# Substitutions in a minibinder against a DUF6915 protein

The starting design was a helical minibinder of 92 residues, modelled against a DUF6915 domain-containing protein from Bacteroidota.

Target sequence: MAAPHIHAISSVKKYGGKMEDYIPIHAKMDCSKAYFPDNRHRVLTHNMFWVKEVMIPIFGEVITNSDGKLVSVKDICEQHILEDFRHKFIPTPQDYIENMEFLEWMQNGRTIPNSAKLLYKSNSSITYKNSIEN

Starting design: SIEEELEFLEKGIQELLEEFPEYREKYEKLKKIVGDDKKKMKKFMLAFYLFLLQIKMPEEFARNGDLTEEQKEEIKEKLFKHLVSQVKRILQ

Modelled complex:
Amino acid sequence: MAAPHIHAISSVKKYGGKMEDYIPIHAKMDCSKAYFPDNRHRVLTHNMFWVKEVMIPIFGEVITNSDGKLVSVKDICEQHILEDFRHKFIPTPQDYIENMEFLEWMQNGRTIPNSAKLLYKSNSSITYKNSIEN
Amino acid sequence: SIEEELEFLEKGIQELLEEFPEYREKYEKLKKIVGDDKKKMKKFMLAFYLFLLQIKMPEEFARNGDLTEEQKEEIKEKLFKHLVSQVKRILQ
Repeated sequence: MAAPHIHAISSVKKYGGKMEDYIPIHAKMDCSKAYFPDNRHRVLTHNMFWVKEVMIPIFGEVITNSDGKLVSVKDICEQHILEDFRHKFIPTPQDYIENMEFLEWMQNGRTIPNSAKLLYKSNSSITYKNSIEN
Repeated sequence: SIEEELEFLEKGIQELLEEFPEYREKYEKLKKIVGDDKKKMKKFMLAFYLFLLQIKMPEEFARNGDLTEEQKEEIKEKLFKHLVSQVKRILQ
């Protein structure tokens, strides 16, 4: 089952409705995979600044689920981040900047939007101070 | 080494600035303000590099119809203002 579907199941358990109510939100949170190698793609989107300034303009502050209930987009995205970090914390952008090493392969082809260049993969794990989910 | 990290970051930033040349002047201005401290320069360059990667997403979202052009530009401005606040924090 794809990662957005897993998060959507959690959203249904917490808020009711159907998975289809939540899948678009969770998929958009994970779209950063196209632009940065491996689990480090989360540096781009898995923070509450991104949720407030990017996700909310896309989806609004609330959605109405299949049960007619108003559900906060902020809460859905916050839970997504918590699930990816084993329910232990929500990183800030500064947490990534302070703890992330920049390796040579991170600049090659992984930052280029052209899909032909994305076929090229050379993945090393980045060691984070807070890389619990990795 | 930090010198190698700075070299890799500069190369990555310059490649992304070819795609987003409107940020070149902003990059050079902020870089001058950050100055000669290599540790602060690394944090700045990493923050700027990540900002340029973030910008790709509002561009795509607008192409896909998820954002209007006005929303896209507003988000890009908020992301840049957030970057400036990060630079101010780096300089403290």

Binder helix 3 lay across a largely hydrophobic surface, with Leu50 and Leu53 against target Phe36 and Leu44, and Met57 among target Cys31, Ser32, Tyr35, Leu44, Thr45 and Trp50. Helix 4 covered target Phe49, Val54 and Pro93, while helix 1 reached the loop around target Phe102. Binder Lys43, Asp66 and Lys78 formed salt bridges with target Glu98, Lys28 and Glu53, respectively.

All structures and binding changes described here came from computed predictions of each variant's interface, not from measurements. Each variant was compared with the parent sequence, meaning the best design up to that point.

## F8I+E19Q+L46V

F8I+E19Q+L46V ranked about level with the starting design and was not kept. In helix 1, Ile8 met target Leu118, whereas Phe8 had rested on target Phe102, Leu103 and Glu104. The shorter Val46 in helix 3 retained target Met100 but lost Ile97, and binder position 19 stayed outside the interface. Two hydrogen bonds to the target backbone disappeared, perhaps offset by a new salt bridge from binder Lys42 to target Glu101.

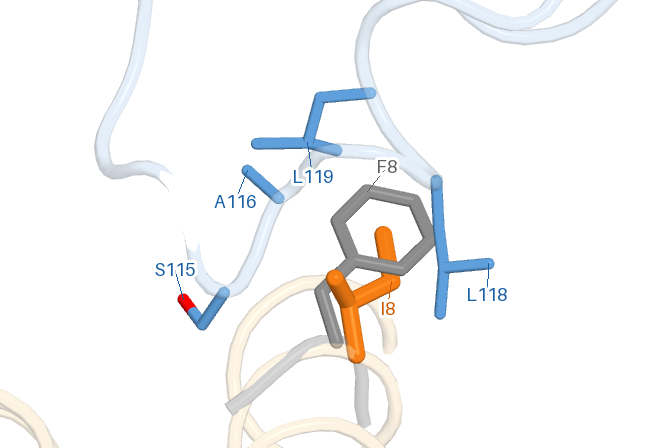
F8I, with the old binder laid onto the new pose, showing the old side chain in gray, the new in orange, and target residues including Leu118 and Leu119 in blue. The close-ups each come from a single predicted structure, whose polar contacts are dashed; the discussion ignores those that don't recur across predictions.

## E5Q+K42Q

The ranking hardly moved with E5Q+K42Q, so the parent sequence stayed. Gln5 in helix 1 preserved the hydrogen bond to the backbone of target Phe102, while Gln42 in helix 3 lost the lysine's bond to the backbone of target Met100. Neither original charge appeared essential.

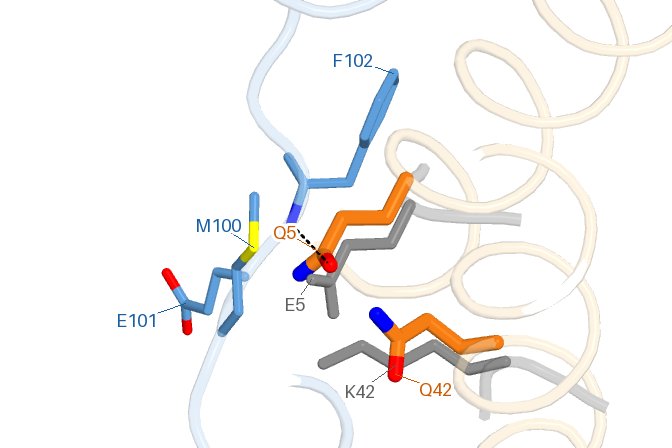
E5Q+K42Q beside target Met100, Glu101 and Phe102.

## E5N+F8M+Y49H

E5N+F8M+Y49H ranked neither higher nor lower and was set aside. His49 in helix 3 stayed against target Phe102 and added hydrogen bonds to the backbone of Met106 and Gln107. However, binder positions 5 and 42 lost their bonds to the target backbone, and binder Met8 missed target Leu103. The gains and losses may have cancelled.

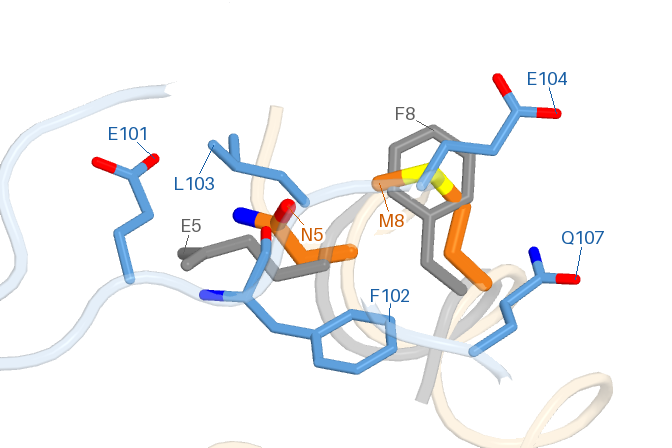
F8M and E5N near target Phe102, Leu103 and Glu104.

## K56R+M57A+L79H

K56R+M57A+L79H ranked far worse than the parent sequence, and its placement on the target was uncertain. Binder Lys56 had leaned on target Tyr35, and binder Leu79 on target Phe49 and Trp50. Cutting binder Met57 back to alanine probably emptied a central pocket, although the other substitutions could have contributed.

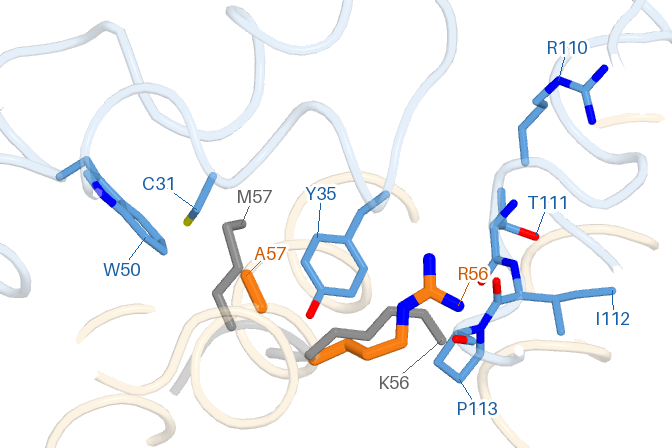
M57A and K56R laid onto the earlier design's pose, near target Cys31, Tyr35 and Trp50.

## E19D+M57A+L79V

A much weaker binder was expected from E19D+M57A+L79V. No reliable complex emerged, so only the old contacts offered clues. Binder Glu19 had made no lasting contact, which suggested that the damage came from shortening Met57 and Leu79, both hydrophobic partners of target Trp50.

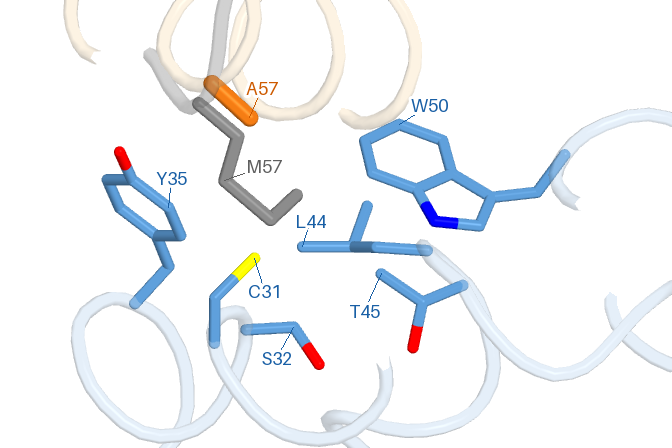
M57A among target Ser32, Tyr35, Leu44 and Trp50.

## Y49F+L50I

Y49F+L50I, both in helix 3, ranked better and became the parent sequence. Without its hydroxyl, the ring at position 49 met target Phe36 in place of Phe102. Binder Ile50 held only target Val43, where leucine had also reached Phe36 and Leu44. A less polar ring may have suited this hydrophobic patch, but neither substitution was tested alone.

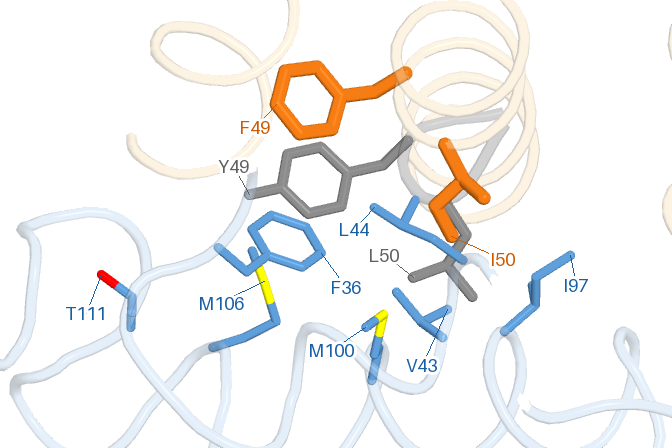
Y49F+L50I with target Phe36, Val43 and Leu44.

## K43R+A47E+I50L

With K43R+A47E+I50L in helix 3, the design ranked far lower and could not be placed reliably. Leu50 restored the starting residue, and Arg43 preserved the charge that had paired with target Glu98. The likeliest cause was therefore A47E, which put a larger, charged side chain where alanine had fitted against target Ile97.

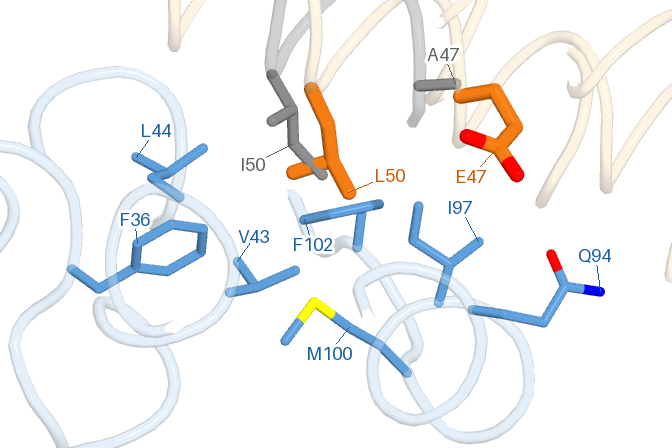
I50L and A47E near target Val43, Ile97 and Met100.

## F8L+K78A+H82L

F8L+K78A+H82L was expected to be a stronger binder and was carried forward. Binder Phe8 had lost steady contact in the parent sequence, whereas Leu8 reached target Phe102. In helix 4, Ala78 still touched target Glu53 but gave up the salt bridge, and Leu82 took over the histidine's contacts with target Phe49 and Pro93. Leucine plausibly matched those nonpolar residues better, though its share of the gain was unknown.

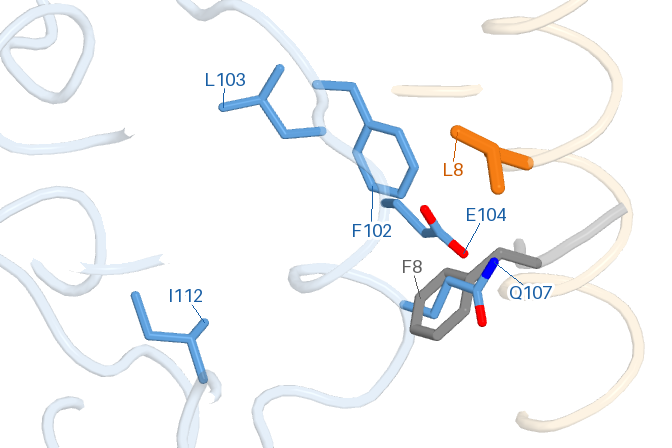
F8L beside target Phe102, Leu103 and Glu104.

## M57L+Q71V+I75E

M57L+Q71V+I75E ranked far below the parent sequence, with no dependable binding arrangement. In helix 4, Gln71 had only grazed target Pro57, but Ile75 had covered target Val54, a poor partner for a carboxylate. Branched leucine may also have fitted the pocket around binder position 57 less readily than flexible methionine.

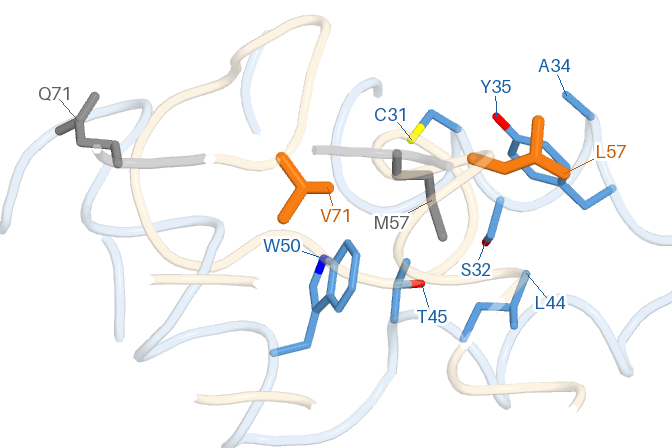
M57L and Q71V laid onto the earlier design's pose, with target Tyr35, Leu44 and Trp50.

## L8M+L16M

L8M+L16M in helix 1 left the ranking essentially unchanged and was not adopted. Met8 lost the leucine's contact with target Phe102, and position 16 had no steady target partner before or after. Contact from position 8 seemed dispensable.

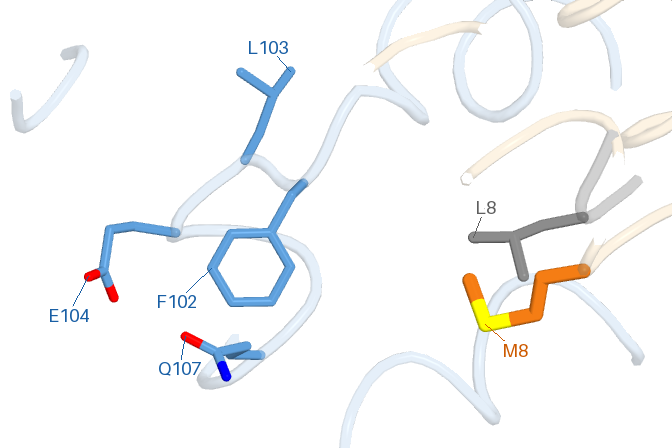
L8M near target Phe102 and Glu104.

## M57S+E60Y+A78Y

The variant M57S+E60Y+A78Y ranked far worse, and its position on the target was unresolved. Small, polar serine was unlikely to replace the methionine's packing against target Tyr35, Leu44 and Trp50. The tyrosines also added bulk where binder Glu60 had skimmed target Tyr35 and binder Ala78 had met target Glu53.

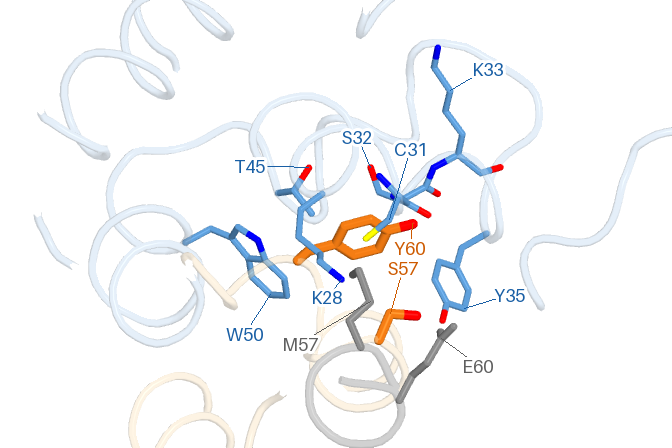
M57S and E60Y laid onto the earlier design's pose, near target Ser32, Tyr35 and Trp50.

## A47L+A78L+I90V

A47L+A78L+I90V was expected to be a far weaker binder. Binder Leu47 and Leu78 kept the alanines' partners, target Ile97 and Glu53, while binder Val90 lost a marginal contact with target Gln94. The salt bridge from binder Lys43 to target Glu98 also disappeared. The larger side chains may have disturbed the seating of helices 3 and 4, but the contacts did not fully explain so large a drop.

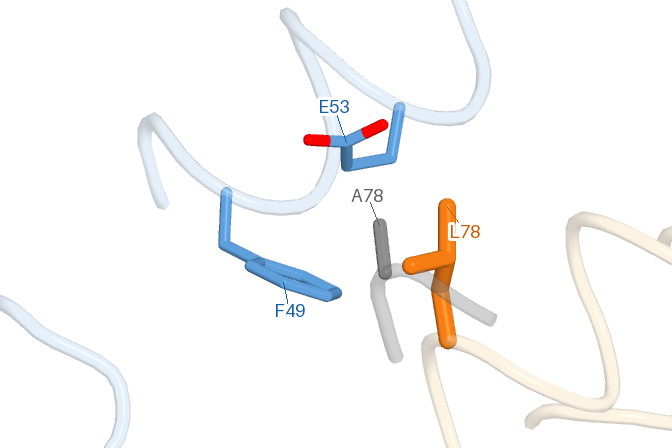
A78L beside target Phe49 and Glu53.

## F49I+Q71Y+A78F

F49I+Q71Y+A78F ranked much lower and gave no trustworthy complex. It removed the binder's ring at position 49, which in this comparison had lain against target Phe102 and Met106. It also added rings to helix 4 near target Pro57 and Glu53. Either lost packing or new crowding could have been responsible.

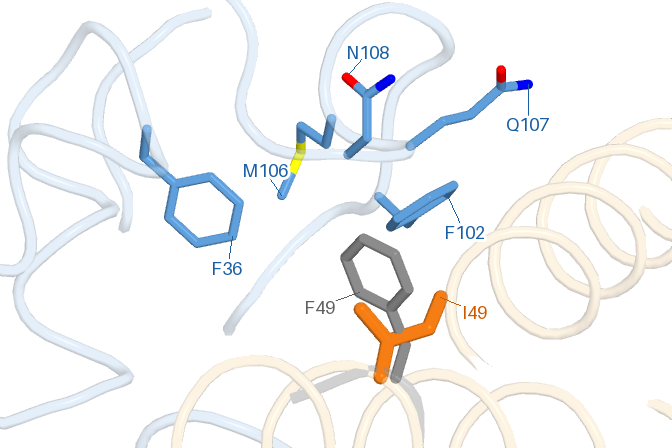
F49I laid onto the earlier design's pose, near target Phe36, Phe102 and Met106.

## I50W+M57Y+Q71F

The ranking fell steeply with I50W+M57Y+Q71F, and the binder's orientation became uncertain. Binder Ile50 had fitted against target Val43, and binder Met57 among target Tyr35, Leu44 and Trp50, so large rings may have overfilled both sites. Binder position 71, with only a glancing contact, seemed a less likely cause.

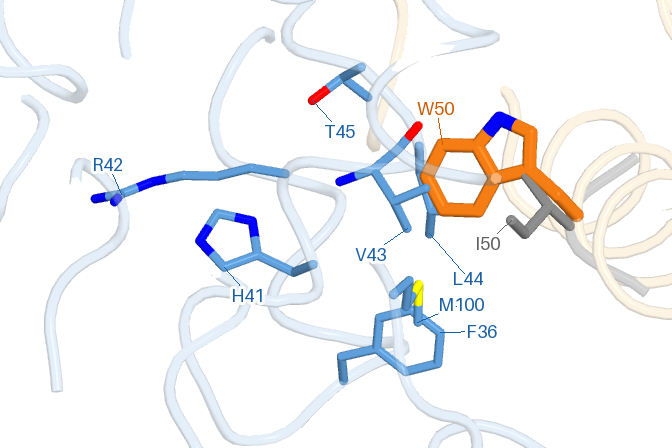
I50W laid onto the earlier design's pose, near target Phe36, Val43 and Leu44.

## P58V+E74K+R89S

P58V+E74K+R89S ranked higher and replaced the parent sequence. Val58 in helix 3 settled against target Trp50, which proline had only brushed. Binder Phe61 also gained that tryptophan, and binder Ile75 reached target Glu53 and Pro57. In helix 4, position 74 remained without a steady contact, and Ser89 largely withdrew from target Gln94. Closer packing around the tryptophan was a plausible explanation, though no variant isolated P58V.

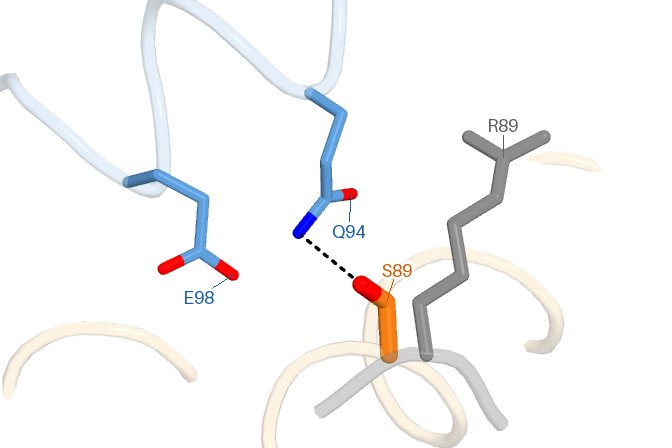
R89S near target Gln94 and Glu98.

## I50V+L79W

I50V+L79W ranked worse. Val50 in helix 3 retained target Val43, and Trp79 in helix 4 reached target Phe49 and Val54 as well as Trp50. Yet binder Phe49, Ile75 and Ala78 lost target Phe36, Pro57 and Glu53, respectively. The bulky indole may have won its contacts at the expense of the wider fit.

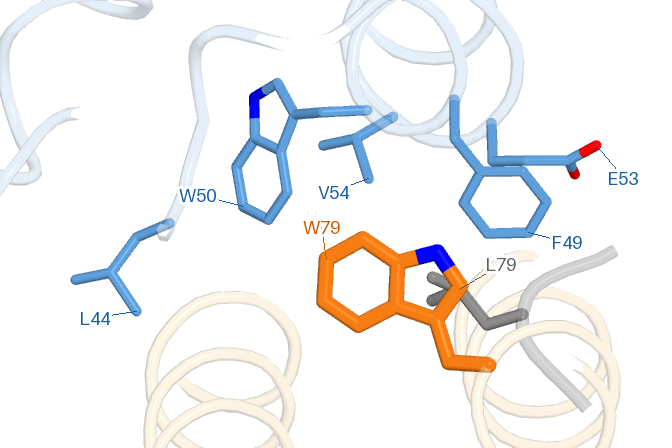
L79W among target Phe49, Trp50 and Val54.

## K43V+D66V+L82W

The prediction for K43V+D66V+L82W was a weaker binder. The valines, in helix 3 and the following loop, removed the salt bridges to target Glu98 and Lys28. Binder Trp82 met target Phe49 and Pro93, just as leucine had. Other contacts shifted in both directions, and the loss of the two charge pairs may have outweighed any gains.

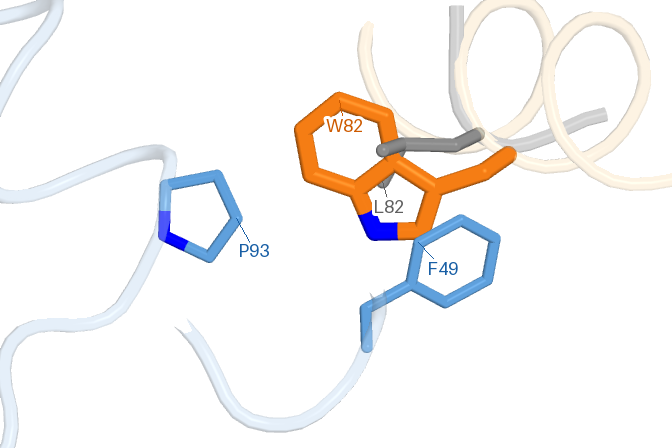
L82W beside target Phe49 and Pro93.

## M57Y+L82V

M57Y+L82V ranked far worse than the parent sequence. Binder Tyr57 picked up target Cys31 but lost Thr45 and Trp50, while binder Val82 kept the leucine's partners. Binder Phe49 and Lys56 also left target Phe36 and Tyr35. The rigid ring probably could not follow methionine into the pocket.

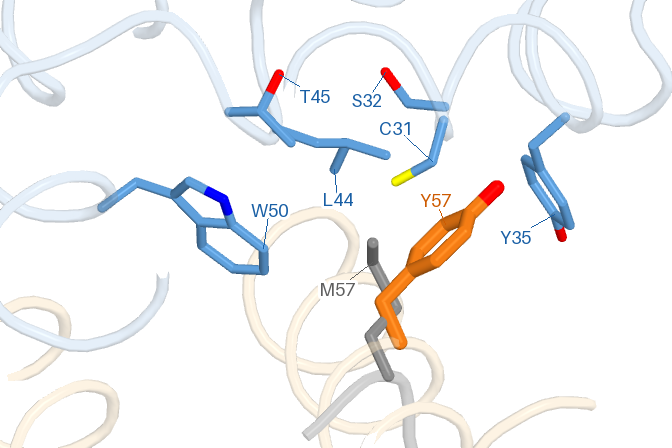
M57Y with target Cys31, Tyr35, Thr45 and Trp50.

## The final design and what the predictions favored

The best design was the variant that added P58V+E74K+R89S to Y49F+L50I and F8L+K78A+H82L. It ranked far better than the start, and its interface was predicted with confidence.

Final design: SIEEELELLEKGIQELLEEFPEYREKYEKLKKIVGDDKKKMKKFMLAFFIFLLQIKMVEEFARNGDLTEEQKEKIKEALFKLLVSQVKSILQ

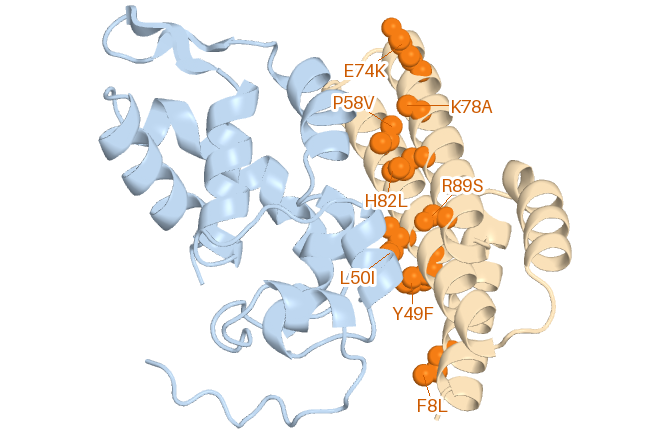
The whole final complex, with the target pale blue, the binder pale orange and side chains that differ from the start as orange spheres.

The predictions favored a closely fitted hydrophobic face on binder helices 3 and 4. At its center was Met57: every variant that replaced it ranked far lower, although each carried other substitutions too. Binder Val58, Phe61 and Leu79 surrounded target Trp50, and binder Gln54 hydrogen-bonded to the backbone of target Leu44. Binder Phe49, Ile50 and Leu53 covered the patch around target Phe36 and Val43, while medium-sized aliphatic residues at binder positions 75 and 82 suited target Val54, Phe49 and Pro93.

Around this core, the predictions favored keeping binder Lys43 and Asp66 opposite target Glu98 and Lys28, with alanine at binder positions 47 and 78. Helix 1 tolerated a range of substitutions. The changes to avoid, judging from variants that combined several, were replacing binder Met57, removing both remaining salt bridges, placing acids at positions 47 or 75, and adding hydrophobic bulk at positions 47, 50, 78 or 79.